Swap by Swap: A Minibinder on a Bacteriocin Immunity Protein

The target is a bacteriocin immunity protein from Bacillota; the sequence shown may be one domain of it.

Target sequence: MTKYYLKMDNIMKNMFVVALNDELQAQSEQDECLEETKALLKKVSEYDLAQKRLQITAGEQRQIRKALNRLRSKYLAAGRYSDGIDKIIIQVAKLNTTRHMFW

Starting minibinder, the first working design: STADENFKRLQRRIDNMPDDDAERFLEALAAELRRNPEAAKELAGEGMPPAQAELMIDLNLELVRMRKAQRRAQ

The predicted pose of the binder on its target:
């Protein structure tokens, strides 16, 4: 199983929690990803920032990217700057490229 | 950074407030930051763009609303 290690700070944790909750609220009870979204939200919510790195799977990385894109769309629709969200989307996306190249 | 320490202190304060008080406080702060660009710059300091400080306040407001909803469901 491919595992990624993401350096976490407070704004990333808060943003992931908000984004995953928004995604969970948008999903129906019949959504195939519902239980995965719930589990990931719990995992991120309980993550202790003192550990510095969050371990995630490729599937979890995909869910985080999806949730962050939804959050980004929400900000753009409200006429708000998305730069802080874009920065974090890029950091999450780089896990596939950077870690595979050097590991 | 100074901004990072400011938001850590803010987070602790919010975590120790009753949910309704935390929500009202953050709603007022978010509105003030939108009305007053200098307030956003002051909160952001040299550690982040003012728009990012506004984002962090918006995220905290949503977290308090989630906390409120979760506690009502229990």
């Amino acid at each position: 199983m491919t595992k990624y290690y993401l350096k976490m700070d407070n704004i990333m944790k808060n943003m992931f929690v908000v984004a995953l909750n928004d995604e969970l609220q948008a999903q129906s009870e019949q959504d195939e990803c519902l239980e995965e979204t719930k589990a990931l939200l719990k995992k991120v919510s309980e993550y202790d920032l003192a550990q510095k790195r969050l371990q995630i799977t490729a599937g979890e990385q995909r869910q985080i990217r999806k949730a962050l894109n939804r959050l980004r769309s929400k900000y753009l629709a409200a006429g708000r700057y998305s730069d802080g969200i874009d920065k974090i989307i890029i950091q999450v996306a780089k896990l596939n490229t950077t870690r595979h190249m050097f590991w | 950074s100074t901004a990072d320490e400011n938001f850590k202190r803010l987070q602790r304060r919010i975590d120790n407030m009753p949910d309704d008080d935390a929500e009202r406080f953050l709603e007022a702060l978010a509105a003030e930051l939108r009305r007053n660009p200098e307030a956003a710059k002051e909160l952001a300091g040299e550690g982040m763009p003012p728009a990012q400080a506004e984002l962090m306040i918006d995220l905290n407001l949503e977290l308090v609303r989630m906390r409120k909803a979760q506690r009502r469901a229990q």

Every structure here is modelled, and every effect on binding is a computed judgement drawn from how a structure prediction model rates the interface, not a laboratory measurement.

1. The first variant makes two swaps in the binder, Q11V in helix 1 and L55Y in helix 4. Q11 only grazes the target's N10 and N14, while L55 rests against the target's Y75 and G84. What happens when a polar side chain becomes a small greasy one and a leucine becomes a larger aromatic?

Result: The pair is strongly disfavored by the calculation, so the starting design remains the working design. V11 now packs against N10, Y55 adds Y81 to its neighbors, and the binder's K8 gains a salt bridge with the target's D9. More contact does not mean better predicted binding here. One plausible reason is that tyrosine is too bulky for leucine's place, though the swap at 11 may share the blame.

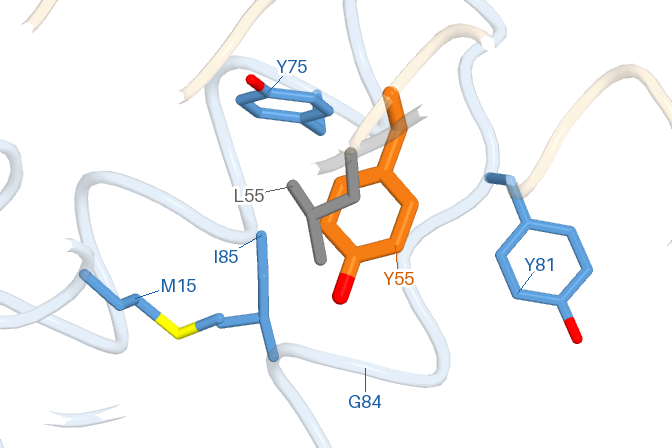
Close-up of L55Y, with the old side chain in gray, the new one in orange and the target's M15, Y75, Y81, G84 and I85 in blue. The close-ups each come from a single predicted structure, whose polar contacts are dashed; the discussion ignores those that don't recur across predictions.

2. Next comes a single swap, F7N, in helix 1. F7 has no lasting contact with the target, although it lies near the target's N10, I11 and N14. Does a smaller, polar side chain do more here than a large aromatic ring?

Result: Predicted binding is improved, and F7N is carried forward into the working design. N7 now packs against the target's I11. Nearby, the binder's D4 settles against N10, and in helix 4 its E54 forms a salt bridge with the target's R80. Asparagine is smaller and more polar than phenylalanine, which may suit this asparagine-rich patch better.

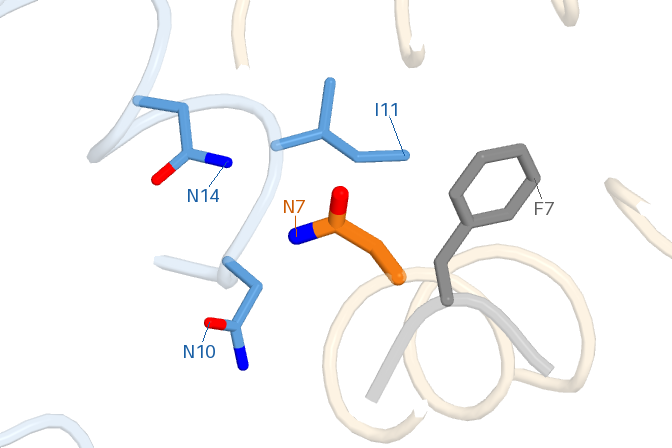
Close-up of F7N beside the target's N10, I11 and N14.

3. This variant combines Q11L in helix 1 with L59F in helix 4. In the working design, Q11 hydrogen-bonds to the target's N14, and L59 packs between the target's M15 and V18. Can a greasier residue at 11 and a larger one at 59 hold the same surface?

Result: By the model, this variant is far less likely to bind, and the working design is kept. The predicted placement is too uncertain to say what L11 or F59 touches. Phenylalanine's rigid ring may be too large for the space leucine fills, but the loss of glutamine's polar group came at the same time, so neither swap can be singled out.

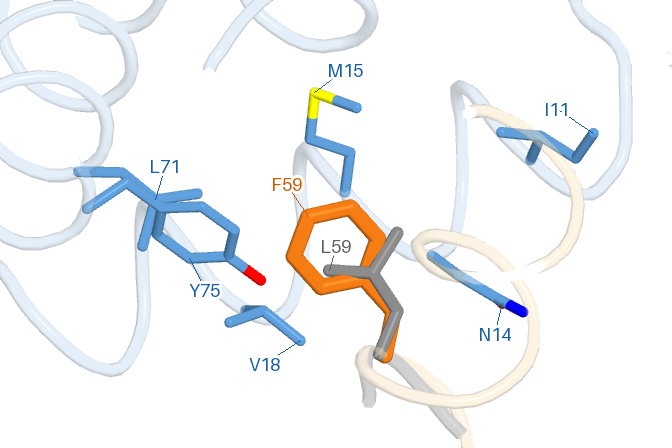
Close-up of L59F with the target's I11, N14, M15, V18, L71 and Y75.

4. Two methionine-related swaps come together: M48E, in the loop before helix 4, and Q52M, in helix 4 itself. Neither M48 nor Q52 has a lasting contact with the target. What can an acid at 48 and a long nonpolar chain at 52 find?

Result: The predicted effect is positive, and both swaps join the working design. E48 forms a salt bridge with the target's K87, while M52 makes only slight contact with G84. The binder's M56 also packs against the target's I11. The opposite charges of E48 and K87 offer a likely reason, though the two swaps were not tested apart.

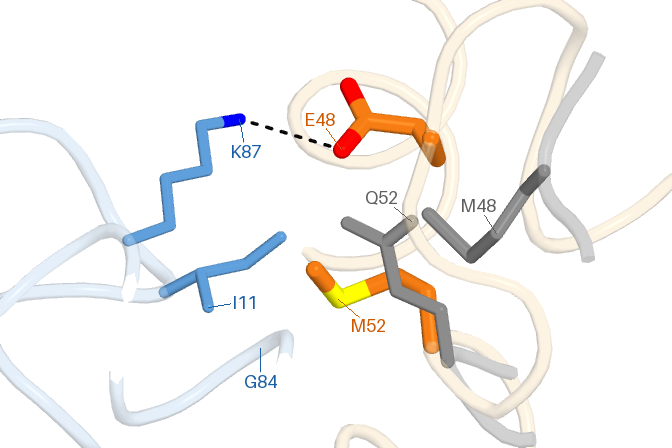
Close-up of M48E and Q52M near the target's I11, G84 and K87, with the old binder laid onto the new pose.

5. Both swaps in this variant bring positive charge to helix 4: E54R and L63K. E54 holds a salt bridge with the target's R80, and L63 packs against the target's N14, V17 and V18. How costly is it to give up both?

Result: Predicted binding is essentially unchanged, so the working design stays as it is. R54 now sits near R80 with the same charge, and K63 keeps N14, adding a hydrogen bond to it, but no longer packs on the two valines. Elsewhere, the binder's P49 and M52 gain contact with Y81, and M52 also reaches I11. These gains may offset the losses.

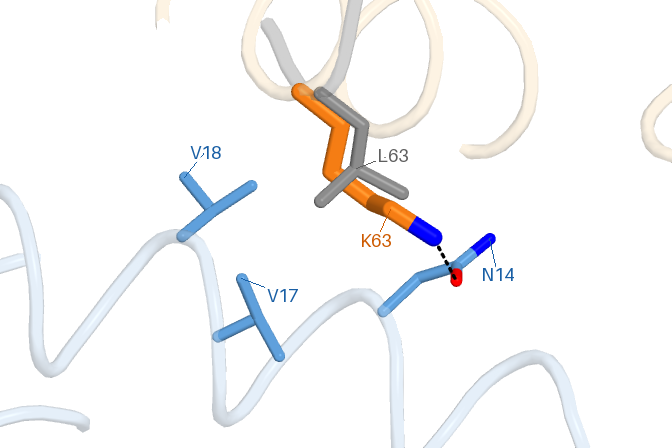
Close-up of L63K with the target's N14, V17 and V18.

6. Here N7H in helix 1 is paired with M66L near the end of helix 4. N7 packs against the target's I11, and M66 against the target's V17 and N21. Would a larger polar ring and a shorter, branched nonpolar chain serve as well?

Result: Predicted affinity decreases sharply, and the working design is retained. H7 actually gains contacts, packing on N10 and I11 and hydrogen-bonding to N14. L66 keeps N21 but loses V17, and the binder's M56 lets go of I11. Leucine's shorter reach could explain the lost valine contact, but the pair cannot show which swap does more harm.

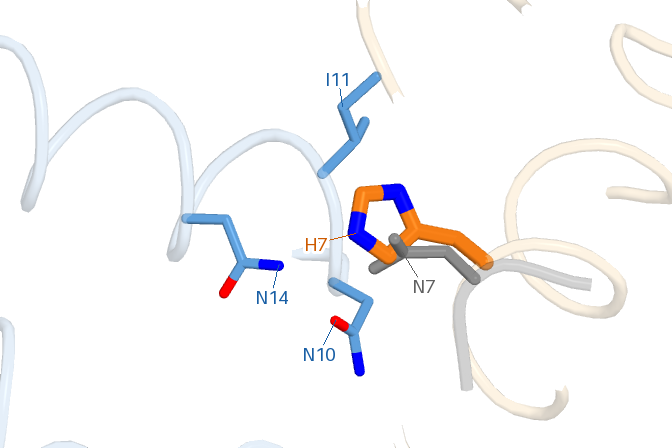
Close-up of N7H with the target's N10, I11 and N14.

7. M66Q now changes position 66 alone. The methionine packs against the target's V17 and N21, one nonpolar neighbor and one polar. Which of the two matters more to the prediction?

Result: The swap is disfavored by the calculation, and M66 stays in the working design. Q66 holds N21 and adds a hydrogen bond to it, but the contact with V17 is gone, as is the binder's M56 contact with I11. Glutamine is about as long as methionine but polar, so it is probably a poorer partner for valine.

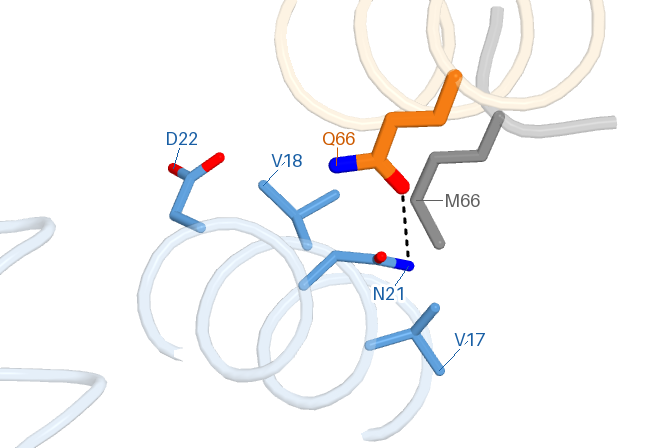
Close-up of M66Q with the target's V17, V18, N21 and D22.

8. The next variant enlarges one side chain and trims another: A3V in helix 1 and L55A in helix 4. A3 makes only marginal contact with the target's I11, while L55 packs against the target's Y75, G84 and I85. Can a gain at one end pay for a cut at the other?

Result: The model makes this variant much less likely to bind, and the working design stands. V3 does pack on I11, but A55 is left with only a light touch on Y75. The binder's A51 also loses Y81, and M66 loses V17. Alanine is probably too small to fill leucine's place, although A3V has not been ruled out as a contributor.

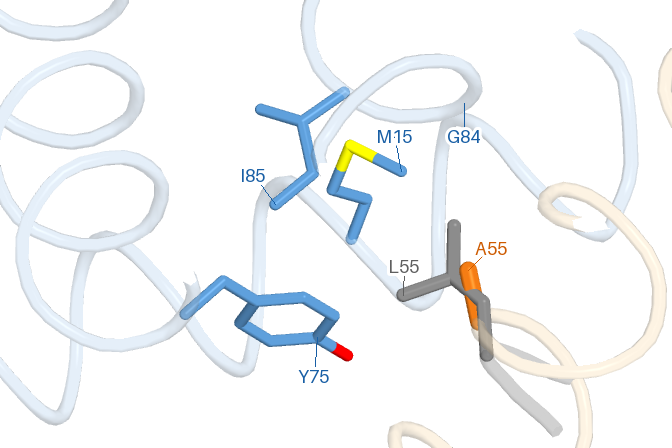
Close-up of L55A with the target's M15, Y75, G84 and I85.

9. R72E reverses a charge near the end of helix 4. R72 has no lasting contact with the target. Does a full change of sign matter at such a position?

Result: No real change in predicted binding follows, and the working design is not altered. E72 also lacks a lasting contact; the only difference listed is that the binder's L59 no longer packs on the target's N14. A charge this far from the target probably has little to act on.

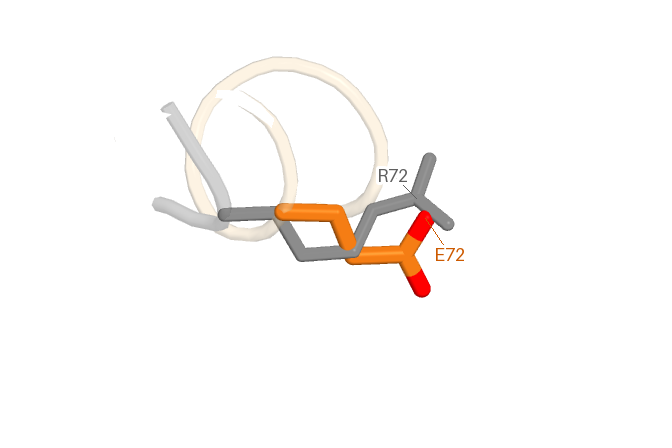
Close-up of R72E, where no target residue is close enough to be drawn.

10. This variant joins Q11R in helix 1 to L63V in helix 4. Q11 hydrogen-bonds to the target's N14, and L63 packs against the target's N14, V17 and V18. Is it enough to keep a hydrogen bond at 11 and a nonpolar residue at 63?

Result: The predicted effect is strongly negative, and the working design carries on. R11 keeps its hydrogen bond to N14, but V63 touches only N14. Valine's shorter side chain may explain why the two valines are lost. Yet K63 lost the same pair without a net predicted penalty, so this cannot fully explain the drop, and arginine at 11 may contribute.

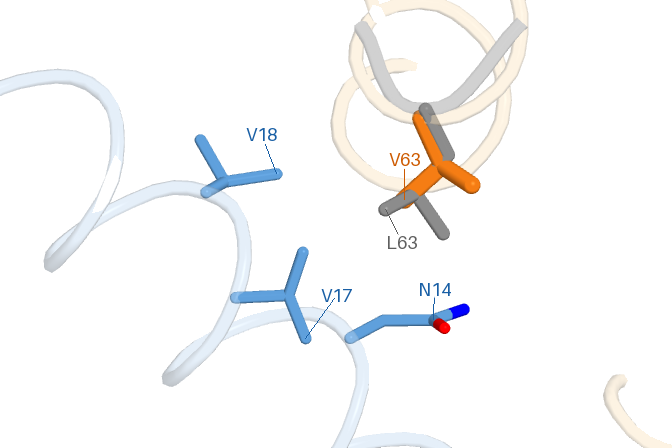
Close-up of L63V with the target's N14, V17 and V18.

11. D4N in helix 1 is tried with N60F in helix 4. D4 packs against the target's D9 despite their like charges, and its side chain hydrogen-bonds to the backbone of N10 and I11. N60 barely meets the target's N14. What follows from removing a charge and adding a ring?

Result: Predicted affinity holds steady, and neither swap is adopted. N4 still packs on D9 and keeps the hydrogen bond to the backbone of N10, but loses the one to I11. F60 makes only faint contact with N10 and N14. Relief from the like charges at D9 may balance the lost hydrogen bond.

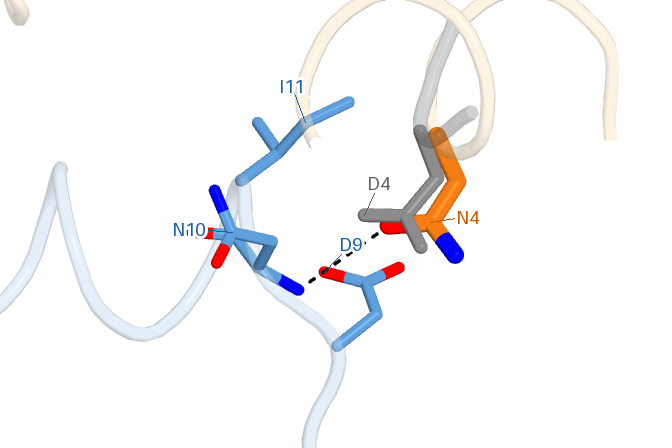
Close-up of D4N with the target's D9, N10 and I11.

12. Two helix 1 positions turn nonpolar: N7F, which restores the starting residue, and K8L. N7 packs against the target's I11, and K8 against the target's N10. Does the working design still depend on polar residues here?

Result: The calculation sees no clear difference, and the working design keeps N7 and K8. F7 now packs on N10, I11 and N14, while L8 still packs on N10. The binder's L55 gains M15, but its M66 loses V17. The wider nonpolar contact at 7 may be offset by losses elsewhere, and K8L clouds the comparison.

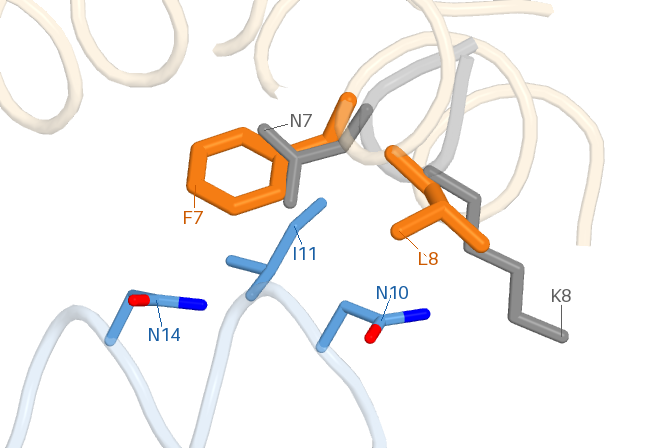
Close-up of N7F and K8L with the target's N10, I11 and N14.

13. R12K exchanges one positively charged residue for another in helix 1. R12 has no lasting contact with the target. Is there anything here for the swap to disturb?

Result: Predicted binding is unchanged, and R12 remains in the working design. K12 has no lasting contact either. With the charge preserved and the target out of reach, a neutral outcome is what one would expect.

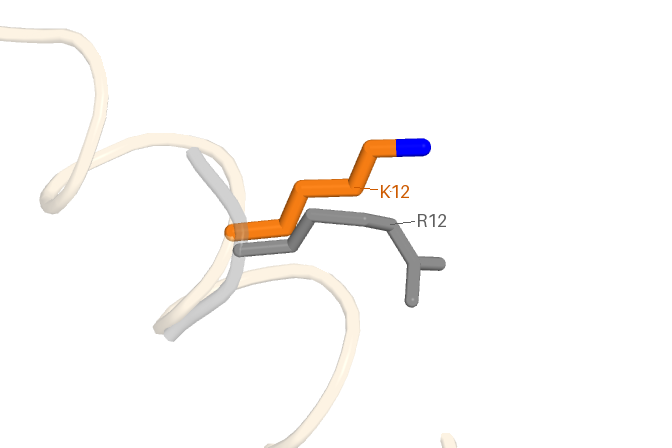
Close-up of R12K, where no target residue is close enough to be drawn.

14. Two neighboring leucines of helix 4 change together: L59P and L63F. L59 packs against the target's N14, M15 and V18, and L63 against the target's N14, V17 and V18. Can this stretch accept a proline and a larger ring?

Result: The model rates this variant far less likely to bind, and both leucines are kept. It gives no dependable placement, so the new contacts cannot be read. Proline tends to disrupt the middle of a helix, which may be the main trouble, but L63F was not tested separately.

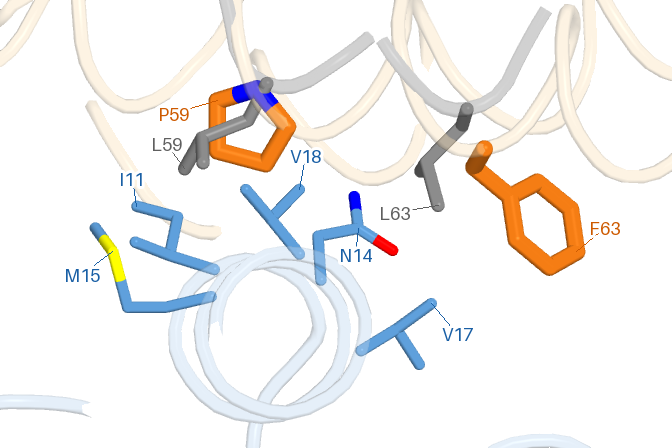
Close-up of L59P and L63F with the target's I11, N14, M15, V17 and V18.

15. Two helix 4 residues are trimmed: A51G and I57A. A51 packs against the target's Y81, while I57 has no lasting contact with the target. What is left when both side chains shrink?

Result: The variant is favored by the calculation, and both swaps enter the working design. G51 gives up Y81, but its backbone now hydrogen-bonds to the target's D83. A57 still has no lasting contact. The binder's P49 gains K87 and its M52 packs on G84. Having no side chain may let G51 come closer to D83, although the share owed to I57A is unknown.

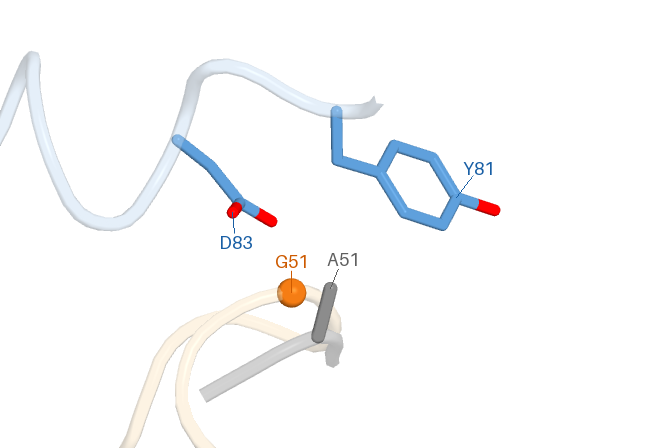
Close-up of A51G with the target's Y81 and D83.

16. A3Y places a large aromatic residue near the start of helix 1. A3 barely meets the target's I11. Does filling that space help?

Result: Predicted binding is reduced, and A3 is retained. Y3 packs on I11, but the binder's N7 and Q11 both lose their hydrogen bonds to the target's N10. The bulky ring may shift helix 1 enough to cost those polar contacts.

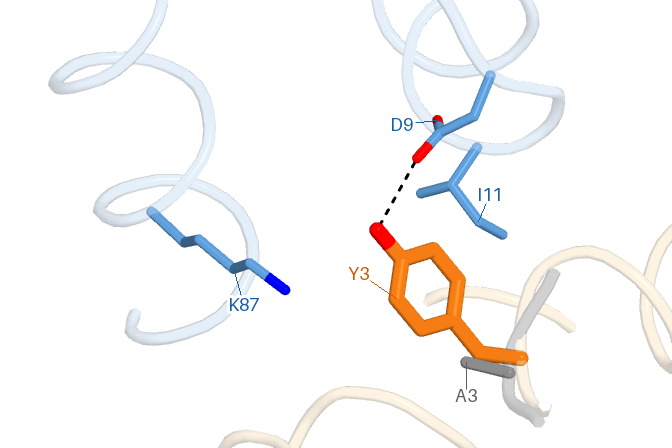
Close-up of A3Y with the target's D9, I11 and K87.

The best design overall is therefore the one carrying F7N, M48E, Q52M, A51G and I57A. Its predicted binding is greatly improved over the starting design, and its modelled interface is confident.

Final sequence: STADENNKRLQRRIDNMPDDDAERFLEALAAELRRNPEAAKELAGEGEPPGMAELMADLNLELVRMRKAQRRAQ

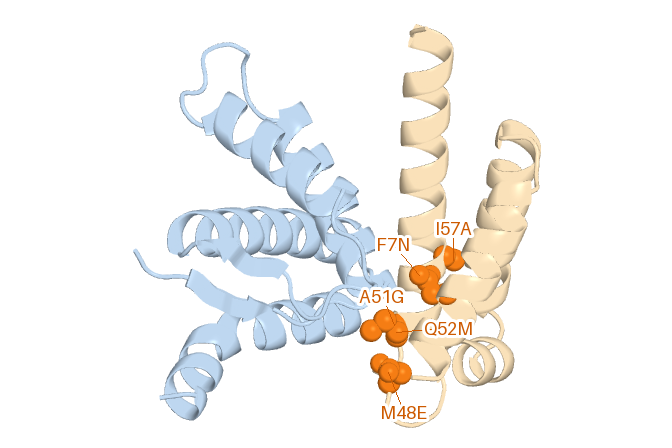
The whole final complex, with the target in pale blue, the binder in pale orange and the side chains that differ from the start as orange spheres.

What does this target want from a binder? The predictions favor a nonpolar face on helix 4. L55 meets the target's Y75, G84 and I85, and both a larger and a smaller residue there came with large predicted losses, always alongside another swap. L59 and L63 cover N14, M15, V17 and V18. Leucine is the safest choice at both, though lysine at 63 was tolerated in one pairing. At 66, methionine is favored over glutamine, and probably over leucine, for its contact with V17.

Around that face, charge and polarity help. The predictions favor an acid at 48 facing K87, and the final model keeps E54 and D58 paired with R80, although E54R cost nothing overall in its pairing. Glycine at 51 comes with a backbone hydrogen bond to D83. In helix 1, Q11 bonds to N10 and N14, and every pairing that replaced it did far worse. Asparagine at 7 is a good choice, but not clearly the only one.

The predictions advise against bulk at 3, against proline at 59, and against judging a swap by its added contacts alone. Positions 12 and 72, away from the target, appear free to vary within the swaps tried.